# Designing a minibinder against a bacterial ASCH domain-containing protein

The target is a bacterial ASCH domain-containing protein.

Target sequence: MTMKYSVPTLVVNIKQQFFAAILAQPRRKFIEYRDLTDYWETRLAKVGKPPFNLRLLNGMTPPVPEATVRVTKVVRKKRSKTIELHLGKVLNVKHWDRKKECPKR

Starting binder sequence: QYVLSEEEAEKIYRALKILAKYEKDPNKKNEYEDFAYAVLYYLERKRKGLPPPNFDEEGDFNPVQIARYVRSIL

Folding the sequences together gives this model.
């Protein structure tokens, strides 16, 4: 018997060039970077340990391009003061044309 | 450098908490909660007299952007 469980989701804004890179085919960007700050530490504490989902919003003007991607590992780089979100599967894409790499109605 | 006044930010924060409280869609509820935290972080720094957060470098939602969004749906 396989139990389903809810996977927490972290909602973030992302600029179009990085959004496109995460969704690129055939080669995707597999690491999303954030600053190692109190803000992101608190946000990450809410969702807990991987796996969790990262819901990427490209801006806030409807229809907002969005994608949901699994986060498989979180790495903190103290020297560079960055957080690495290691990305797995793309689970959902809305309002984005992956071939043209541009927003879609 | 704080574009939203403390009063404006507090109103937006409260609106987001109410939206989240009554939201039945868990994805939308989570979205409102995450927006609310971004506004709260901004508000708490303003109250402490700290420099405004650089949301462009942090790669997240600007509280002005959030405020505009909230006003558009109310």
């Amino acid at each position: 018997m396989t139990m389903k469980y809810s996977v927490p989701t972290l909602v973030v804004n992302i600029k179009q060039q990085f959004f496109a890179a995460i969704l690129a085919q055939p080669r995707r960007k597999f690491i999303e970077y954030r600053d190692l700050t109190d803000y992101w530490e608190t946000r990450l504490a809410k969702v807990g340990k991987p796996p969790f989902n990262l819901r990427l919003l490209n801006g806030m003007t409807p229809p907002v391009p969005e994608a949901t991607v699994r986060v498989t590992k979180v790495v903190r780089k103290k020297r560079s003061k960055t957080i690495e979100l290691h990305l797995g599967k793309v689970l959902n894409v809305k309002h984005w044309d992956r071939k043209k790499e541009c927003p879609k109605r | 450098q704080y574009v939203l006044s403390e009063e404006e930010a507090e109103k937006i924060y409260r609106a987001l908490k109410i939206l989240a409280k009554y939201e039945k869609d868990p994805n939308k509820k989570n979205e409102y909660e995450d927006f609310a935290y971004a506004v709260l972080y901004y508000l708490e720094r303003k109250r402490k007299g700290l420099p405004p957060p650089n949301f462009d470098e942090e790669g997240d939602f600007n509280p002005v952007q959030i405020a505009r969004y909230v006003r558009s749906i109310l």

All structures, and all gains, losses and ties in binding, are computed estimates rather than measurements.

## 1. D34Q and D60A

Binder D34, in helix 2, hydrogen-bonds to the target's V11 backbone and forms salt bridges with its R43 and K46. Binder loop residue D60 also pairs with R43 and hydrogen-bonds to target N13 and Y39. The D34Q/D60A variant is expected to bind less tightly than the starting design, which remains the incumbent.

Q34 hydrogen-bonds to target T9, V11 and R43, but A60 only grazes target W40. Removing both acidic partners of R43 is a likely cost.

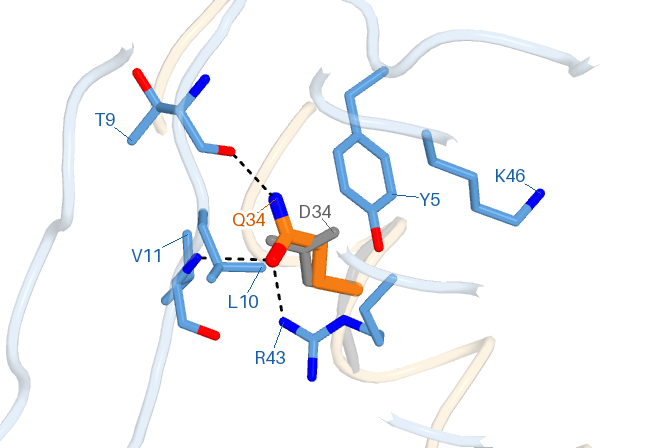
D34Q beside target T9, V11, R43 and K46, with the old side chain gray, the new one orange and target residues blue. The close-ups each come from a single predicted structure, whose polar contacts are dashed; the discussion ignores those that don't recur across predictions.

## 2. D34N and E58P

Binder D34, the partner of target R43 and K46, becomes an amide, and proline replaces loop residue E58, whose backbone hydrogen-bonds to target W40. Predicted binding deteriorates after these substitutions.

N34 keeps the bond to the target's V11 backbone but offers R43 only a hydrogen bond, while P58 rests against target R34. Either the lost charge or a stiffer loop could be responsible.

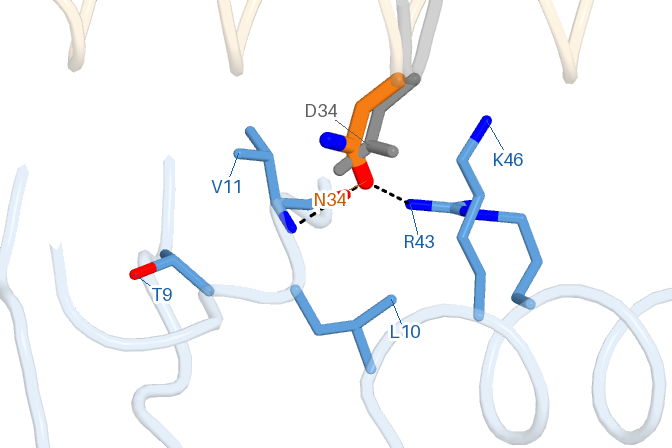
D34N beside target V11, R43 and K46.

## 3. F61L and I66E

Binder loop residue F61 lies against target V11, V12, N13, L57 and M60, and I66 in binder helix 3 also touches M60. Variant F61L/I66E is modelled as a severely compromised binder.

No reliable bound arrangement emerges, so new contacts cannot be assigned. A smaller side chain and an added charge probably cover this largely nonpolar patch poorly.

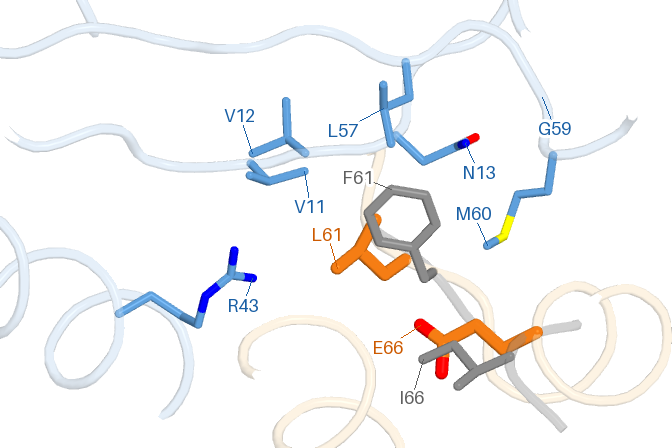
F61L and I66E with target V11, V12, N13, L57 and M60.

## 4. D34N and E58G

Asparagine again replaces the binder aspartate that pairs with target R43 and K46, now with glycine at the loop position bonded to target W40. The pair is classified computationally as affinity-reducing.

N34 hydrogen-bonds to target V11 and R43 without salt bridges, and G58 brushes target R34 and D35. The repeated decline suggests that charge matters at binder position 34, although the loop change may contribute.

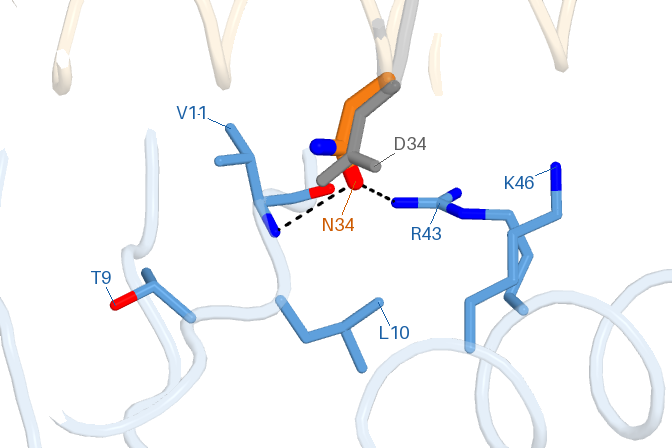
D34N with target T9, V11, R43 and K46.

## 5. Y41I and F61T

Y41 in binder helix 2 leans on target Y39, while binder F61 covers the patch around target V11, L57 and M60. Compared with the incumbent, Y41I/F61T is predicted to reduce affinity sharply.

The binder can no longer be placed with confidence. Short, branched side chains presumably lack the reach and broad surface of the two rings.

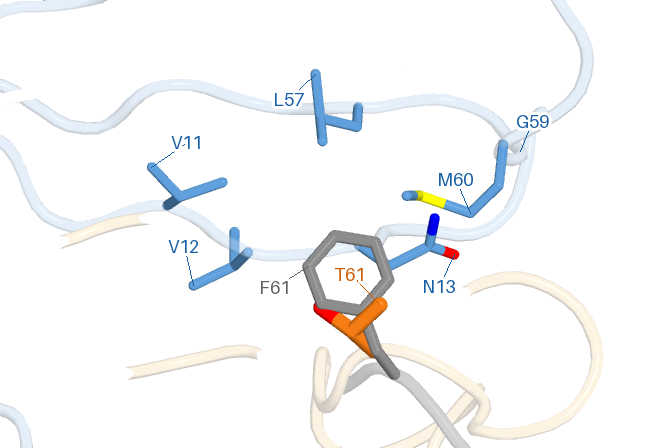
F61T with target V11, V12, N13, L57 and M60.

## 6. E33K and Q65R

Binder E33, in helix 2, forms a salt bridge with target K46, and Q65, in helix 3, touches target M60. The E33K/Q65R variant is expected to bind much less tightly than the incumbent.

K33 finds no lasting partner, and R65 only skims target N13, G59 and M60. Binder N30 and D60 also lose their hydrogen bonds to the target backbone. Extra positive charge at these positions may be unwelcome on an already basic target.

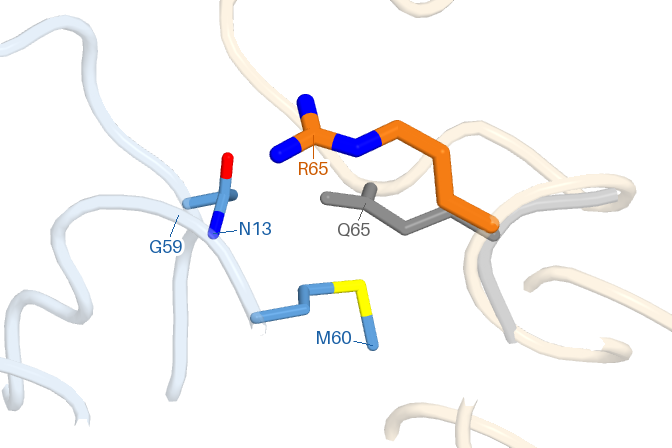
Q65R near target N13, G59 and M60.

## 7. E58T and Y69Q

Binder E58 bonds through its backbone to target W40, and Y69 in helix 3 rests on target M60. Computed binding weakens after E58T/Y69Q.

The T58 backbone bonds to target R34 instead, and Q69 scarcely reaches M60. Less nonpolar cover for the methionine is a plausible cause, though it cannot be separated from the loop change.

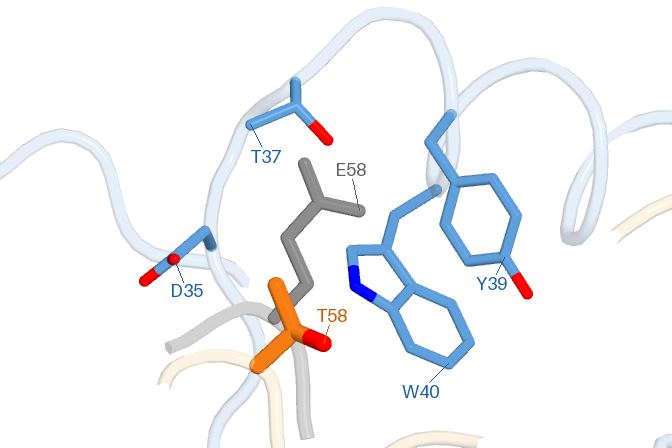
E58T near target D35, Y39 and W40.

## 8. E33F and E58D

Phenylalanine replaces binder E33, the partner of target K46, and aspartate shortens E58, whose backbone meets target W40. Variant E33F/E58D behaves in the prediction as a poorer binder.

F33 makes only glancing contact with K46, the D58 backbone bonds to target R34, and binder Y41 gains a hydrogen bond to target D38. The new ring seems to add little packing, and keeping an acid at position 58 does not rescue the pair.

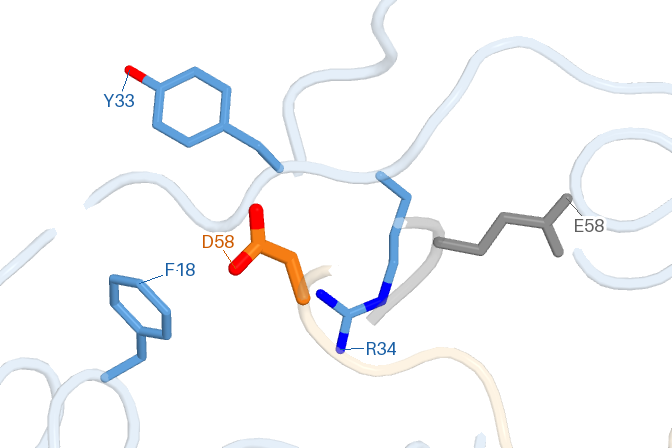
E58D near target F18, Y33 and R34, with the old binder laid onto the new pose.

## 9. E31V and E58Q

Binder E31, in helix 2, pairs with target R55 and touches target L57, while E58 supplies the backbone bond to target W40. The prediction classes E31V/E58Q as strongly affinity-reducing.

V31 touches target V11 instead, and Q58 contacts target F18 and bonds through its backbone to target R34. Binder F35 loses target L57, and binder Q65 loses target M60. The missing salt bridge and looser packing may both contribute.

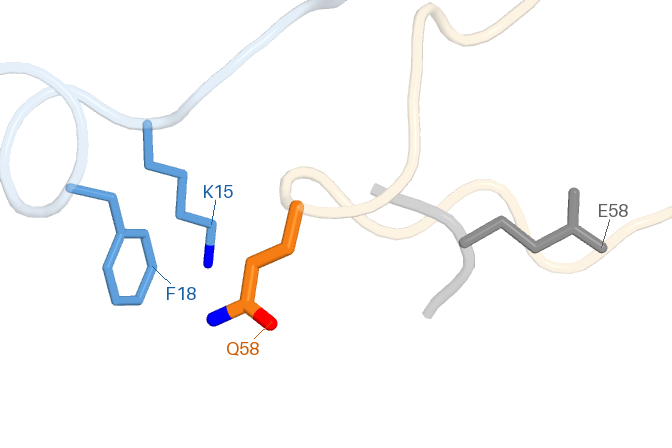
E58Q near target K15 and F18, with the old binder laid onto the new pose.

## 10. N30K and E31D

In binder helix 2, N30 hydrogen-bonds to the target's T9 backbone, and E31 contacts target R55 and L57. Compared with the incumbent, N30K/E31D is predicted to enhance affinity, and both substitutions are carried forward.

K30 keeps the backbone bond and adds packing against target T9 and V11, while D31 preserves the R55 salt bridge. Lysine's long aliphatic stem may supply the gain, but neither substitution is tested alone. Binder E33 and D34 lose their salt bridges to target K46, suggesting that these are dispensable.

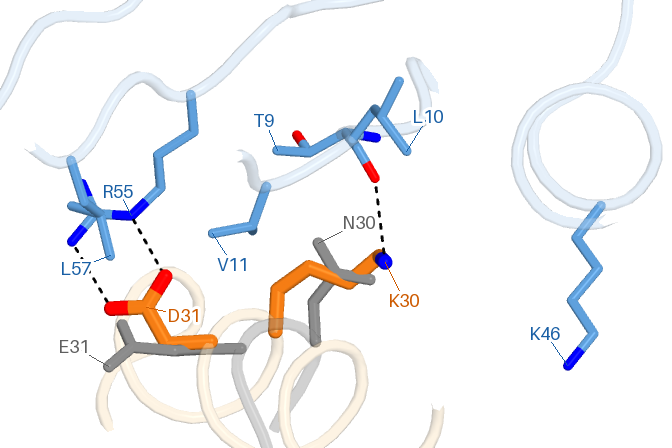
N30K and E31D with target T9, V11, R55 and L57.

## 11. A38F and Q65R

In the new incumbent, A38 in helix 2 lightly touches target Y39, and Q65 lies against target M60. The A38F/Q65R variant is expected to bind far less tightly.

No dependable model of the complex results. Phenylalanine may crowd the space beside Y39, but Q65R also appears in the steep decline of design 6, so either could be the cause.

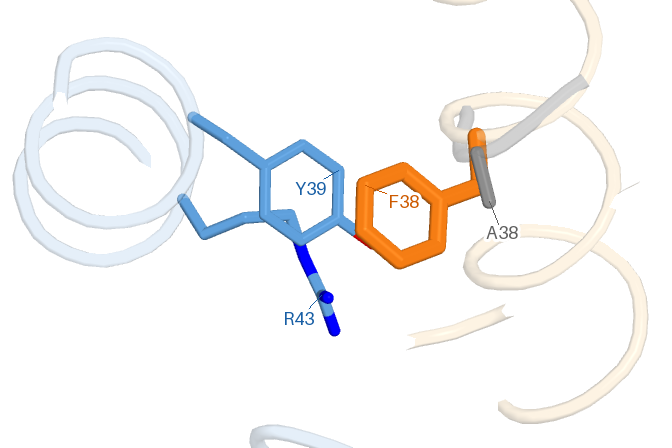
A38F near target Y39 and R43, with the variant laid onto the earlier design's pose.

## 12. N27R and Y41R

Arginines replace two residues of binder helix 2: N27, which touches target R55, and Y41, which touches target Y39. Modelled binding deteriorates after the change.

R27 forms a salt bridge with target E66 but sits near the like charges of target R55 and K94, and repulsion may outweigh the new pairing. R41 still touches Y39, although binder F55 no longer does, and binder D60 loses its bond to target N13.

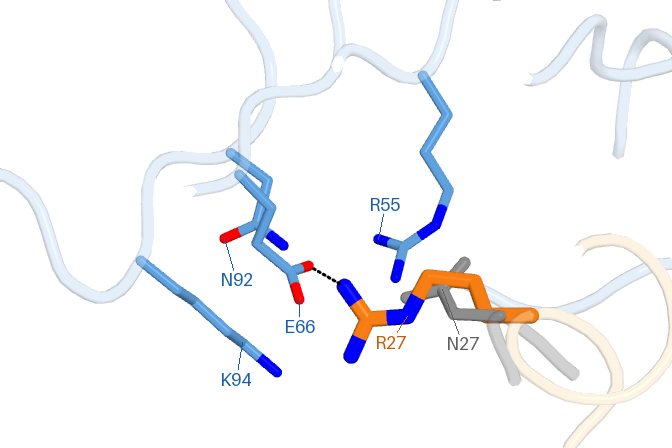
N27R among target R55, E66 and K94.

## 13. A38M and E57R

Binder A38 just reaches target Y39, and loop residue E57 has no persistent target contact. Variant A38M/E57R is predicted to be a greatly impaired binder.

M38 only grazes target V11, Y39 and R43, as R57 does target D35. Binder K30 loses its bond to target T9 and its packing on V11, and binder N27 leaves target R55. Bulk at position 38 may displace the helix, a reading consistent with design 11.

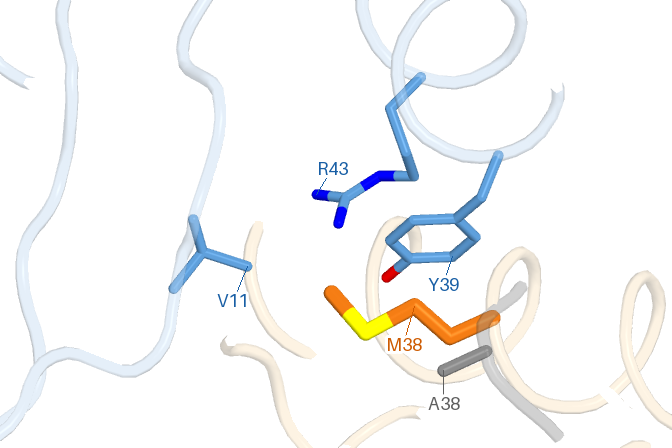
A38M near target V11, Y39 and R43.

## 14. F35I and Q65E

Binder F35, in helix 2, contacts target L57 and M60, and Q65 also meets M60. F35I/Q65E is classified computationally as affinity-enhancing and becomes the incumbent.

I35 and E65 both lie against M60, but I35 lacks the L57 contact and no salt bridge appears, so the contacts do not explain the gain. Glutamate may suit the target's positive charge, which would fit the declines of both Q65R designs, though its share is not isolated.

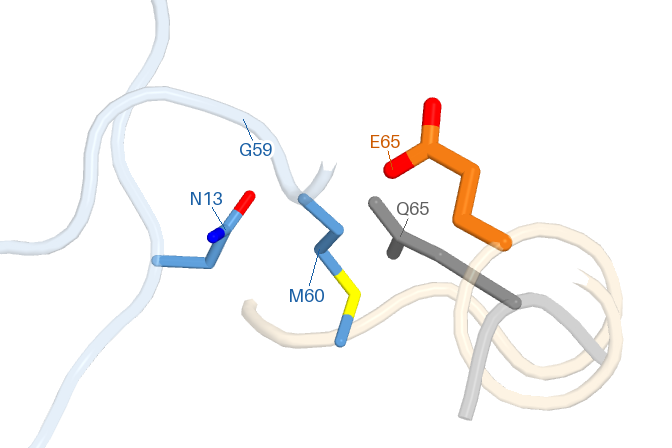
Q65E near target N13, G59 and M60.

## 15. K30F and I35D

Binder K30 bonds to the target's T9 backbone and lies along T9 and V11, while I35 touches target M60. Relative to the incumbent, K30F/I35D is predicted to reduce affinity greatly.

The binder's placement becomes uncertain. A phenylalanine side chain cannot donate lysine's hydrogen bond, and aspartate puts a charge beside methionine, so both are plausible liabilities.

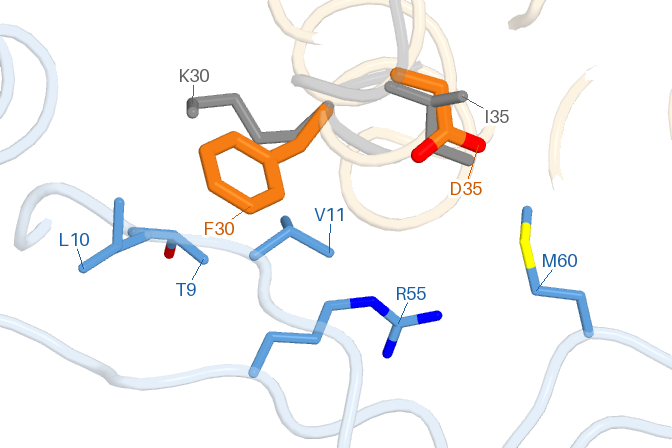
K30F and I35D with target T9, V11 and M60, with the variant laid onto the earlier design's pose.

## 16. D34Y and D56E

Binder D34 links the target's V11 backbone and R43, whereas loop residue D56 hardly touches target K15. The D34Y/D56E variant is expected to bind much less tightly than the incumbent.

Y34 presses against target L10, V11 and R43 without either polar link, and E56 has no stable partner. Binder K30 and F61 both lose contact with V11. The large ring probably disturbs its neighbours as well as removing a charge.

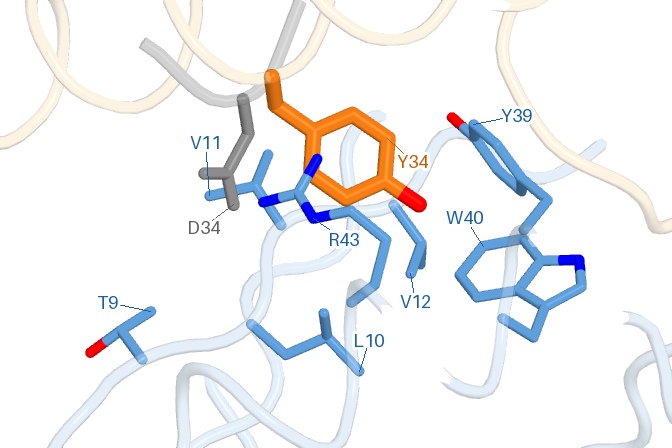
D34Y among target L10, V11, Y39 and R43.

## 17. D34A and F55V

Alanine removes the carboxylate through which binder D34 engages target V11 and R43, and valine replaces loop residue F55, which rests on target Y39. Predicted binding deteriorates steeply.

No trustworthy bound structure is obtained. The result fits a need for aspartate at position 34, although reduced packing around Y39 may add to the loss.

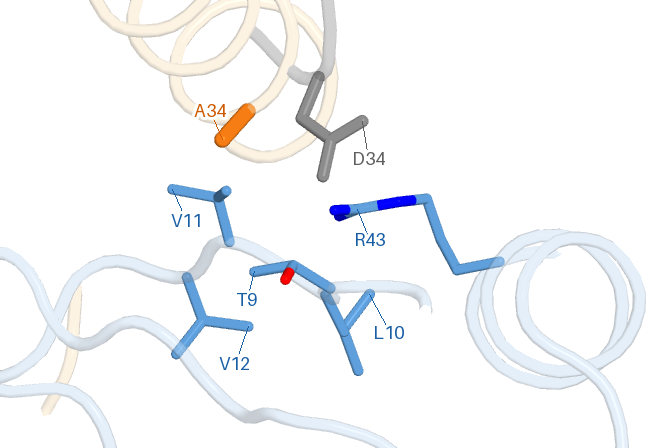
D34A with target T9, V11 and R43.

## 18. Y41F and F55Y

In the incumbent, Y41 hydrogen-bonds to target D38 and touches both D38 and Y39, and binder F55 also meets Y39. Variant Y41F/F55Y is modelled as roughly equivalent to the incumbent, which is retained.

F41 still lies against Y39, while Y55 has no steady contact. The ring at position 41 therefore seems to matter more than its hydroxyl, unless the two substitutions offset each other.

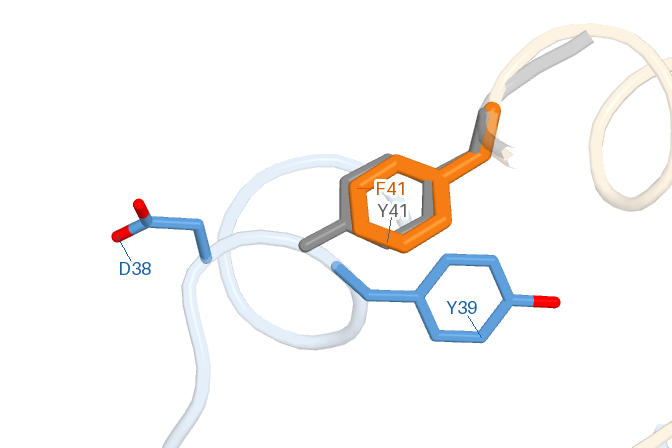
Y41F beside target D38 and Y39.

## The resulting design and the target's preferences

The best design is design 14, which carries N30K, E31D, F35I and Q65E. It is predicted to bind far better than the starting design, with a confidently modelled interface.

Final binder sequence: QYVLSEEEAEKIYRALKILAKYEKDPNKKKDYEDIAYAVLYYLERKRKGLPPPNFDEEGDFNPVEIARYVRSIL

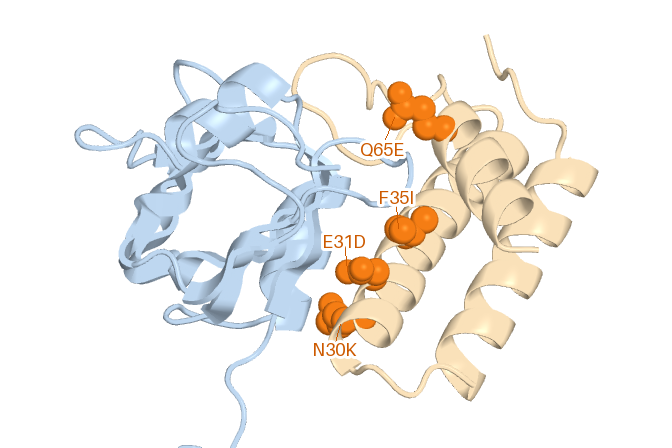
The whole final complex, with the target pale blue, the binder pale orange and side chains that differ from the start as orange spheres.

Because substitutions come in pairs, preferences at single positions remain inferences. Along binder helix 2, the predictions favor lysine at 30 and aspartate at 34, which hydrogen-bond to the target strand at T9 and V11. They also favor acids facing the target's arginines: binder D31 against R55, D34 against R43, and loop residue D60 against R34 and R43.

Nonpolar packing completes the predicted interface. Binder F61 supplies a large ring across target V11, L57 and M60, while binder I35, E65, I66 and Y69 surround that methionine. Target Y39 is met by rings at binder positions 37, 41 and 55 and by a small alanine at 38.

The predictions argue against removing the acids at binder positions 31, 34 and 60, enlarging A38, shrinking F61, placing acids at 35 or 66, or introducing arginine at 27 or 65. Every design that replaces binder E58 also fares worse, although its contacts offer no clear reason.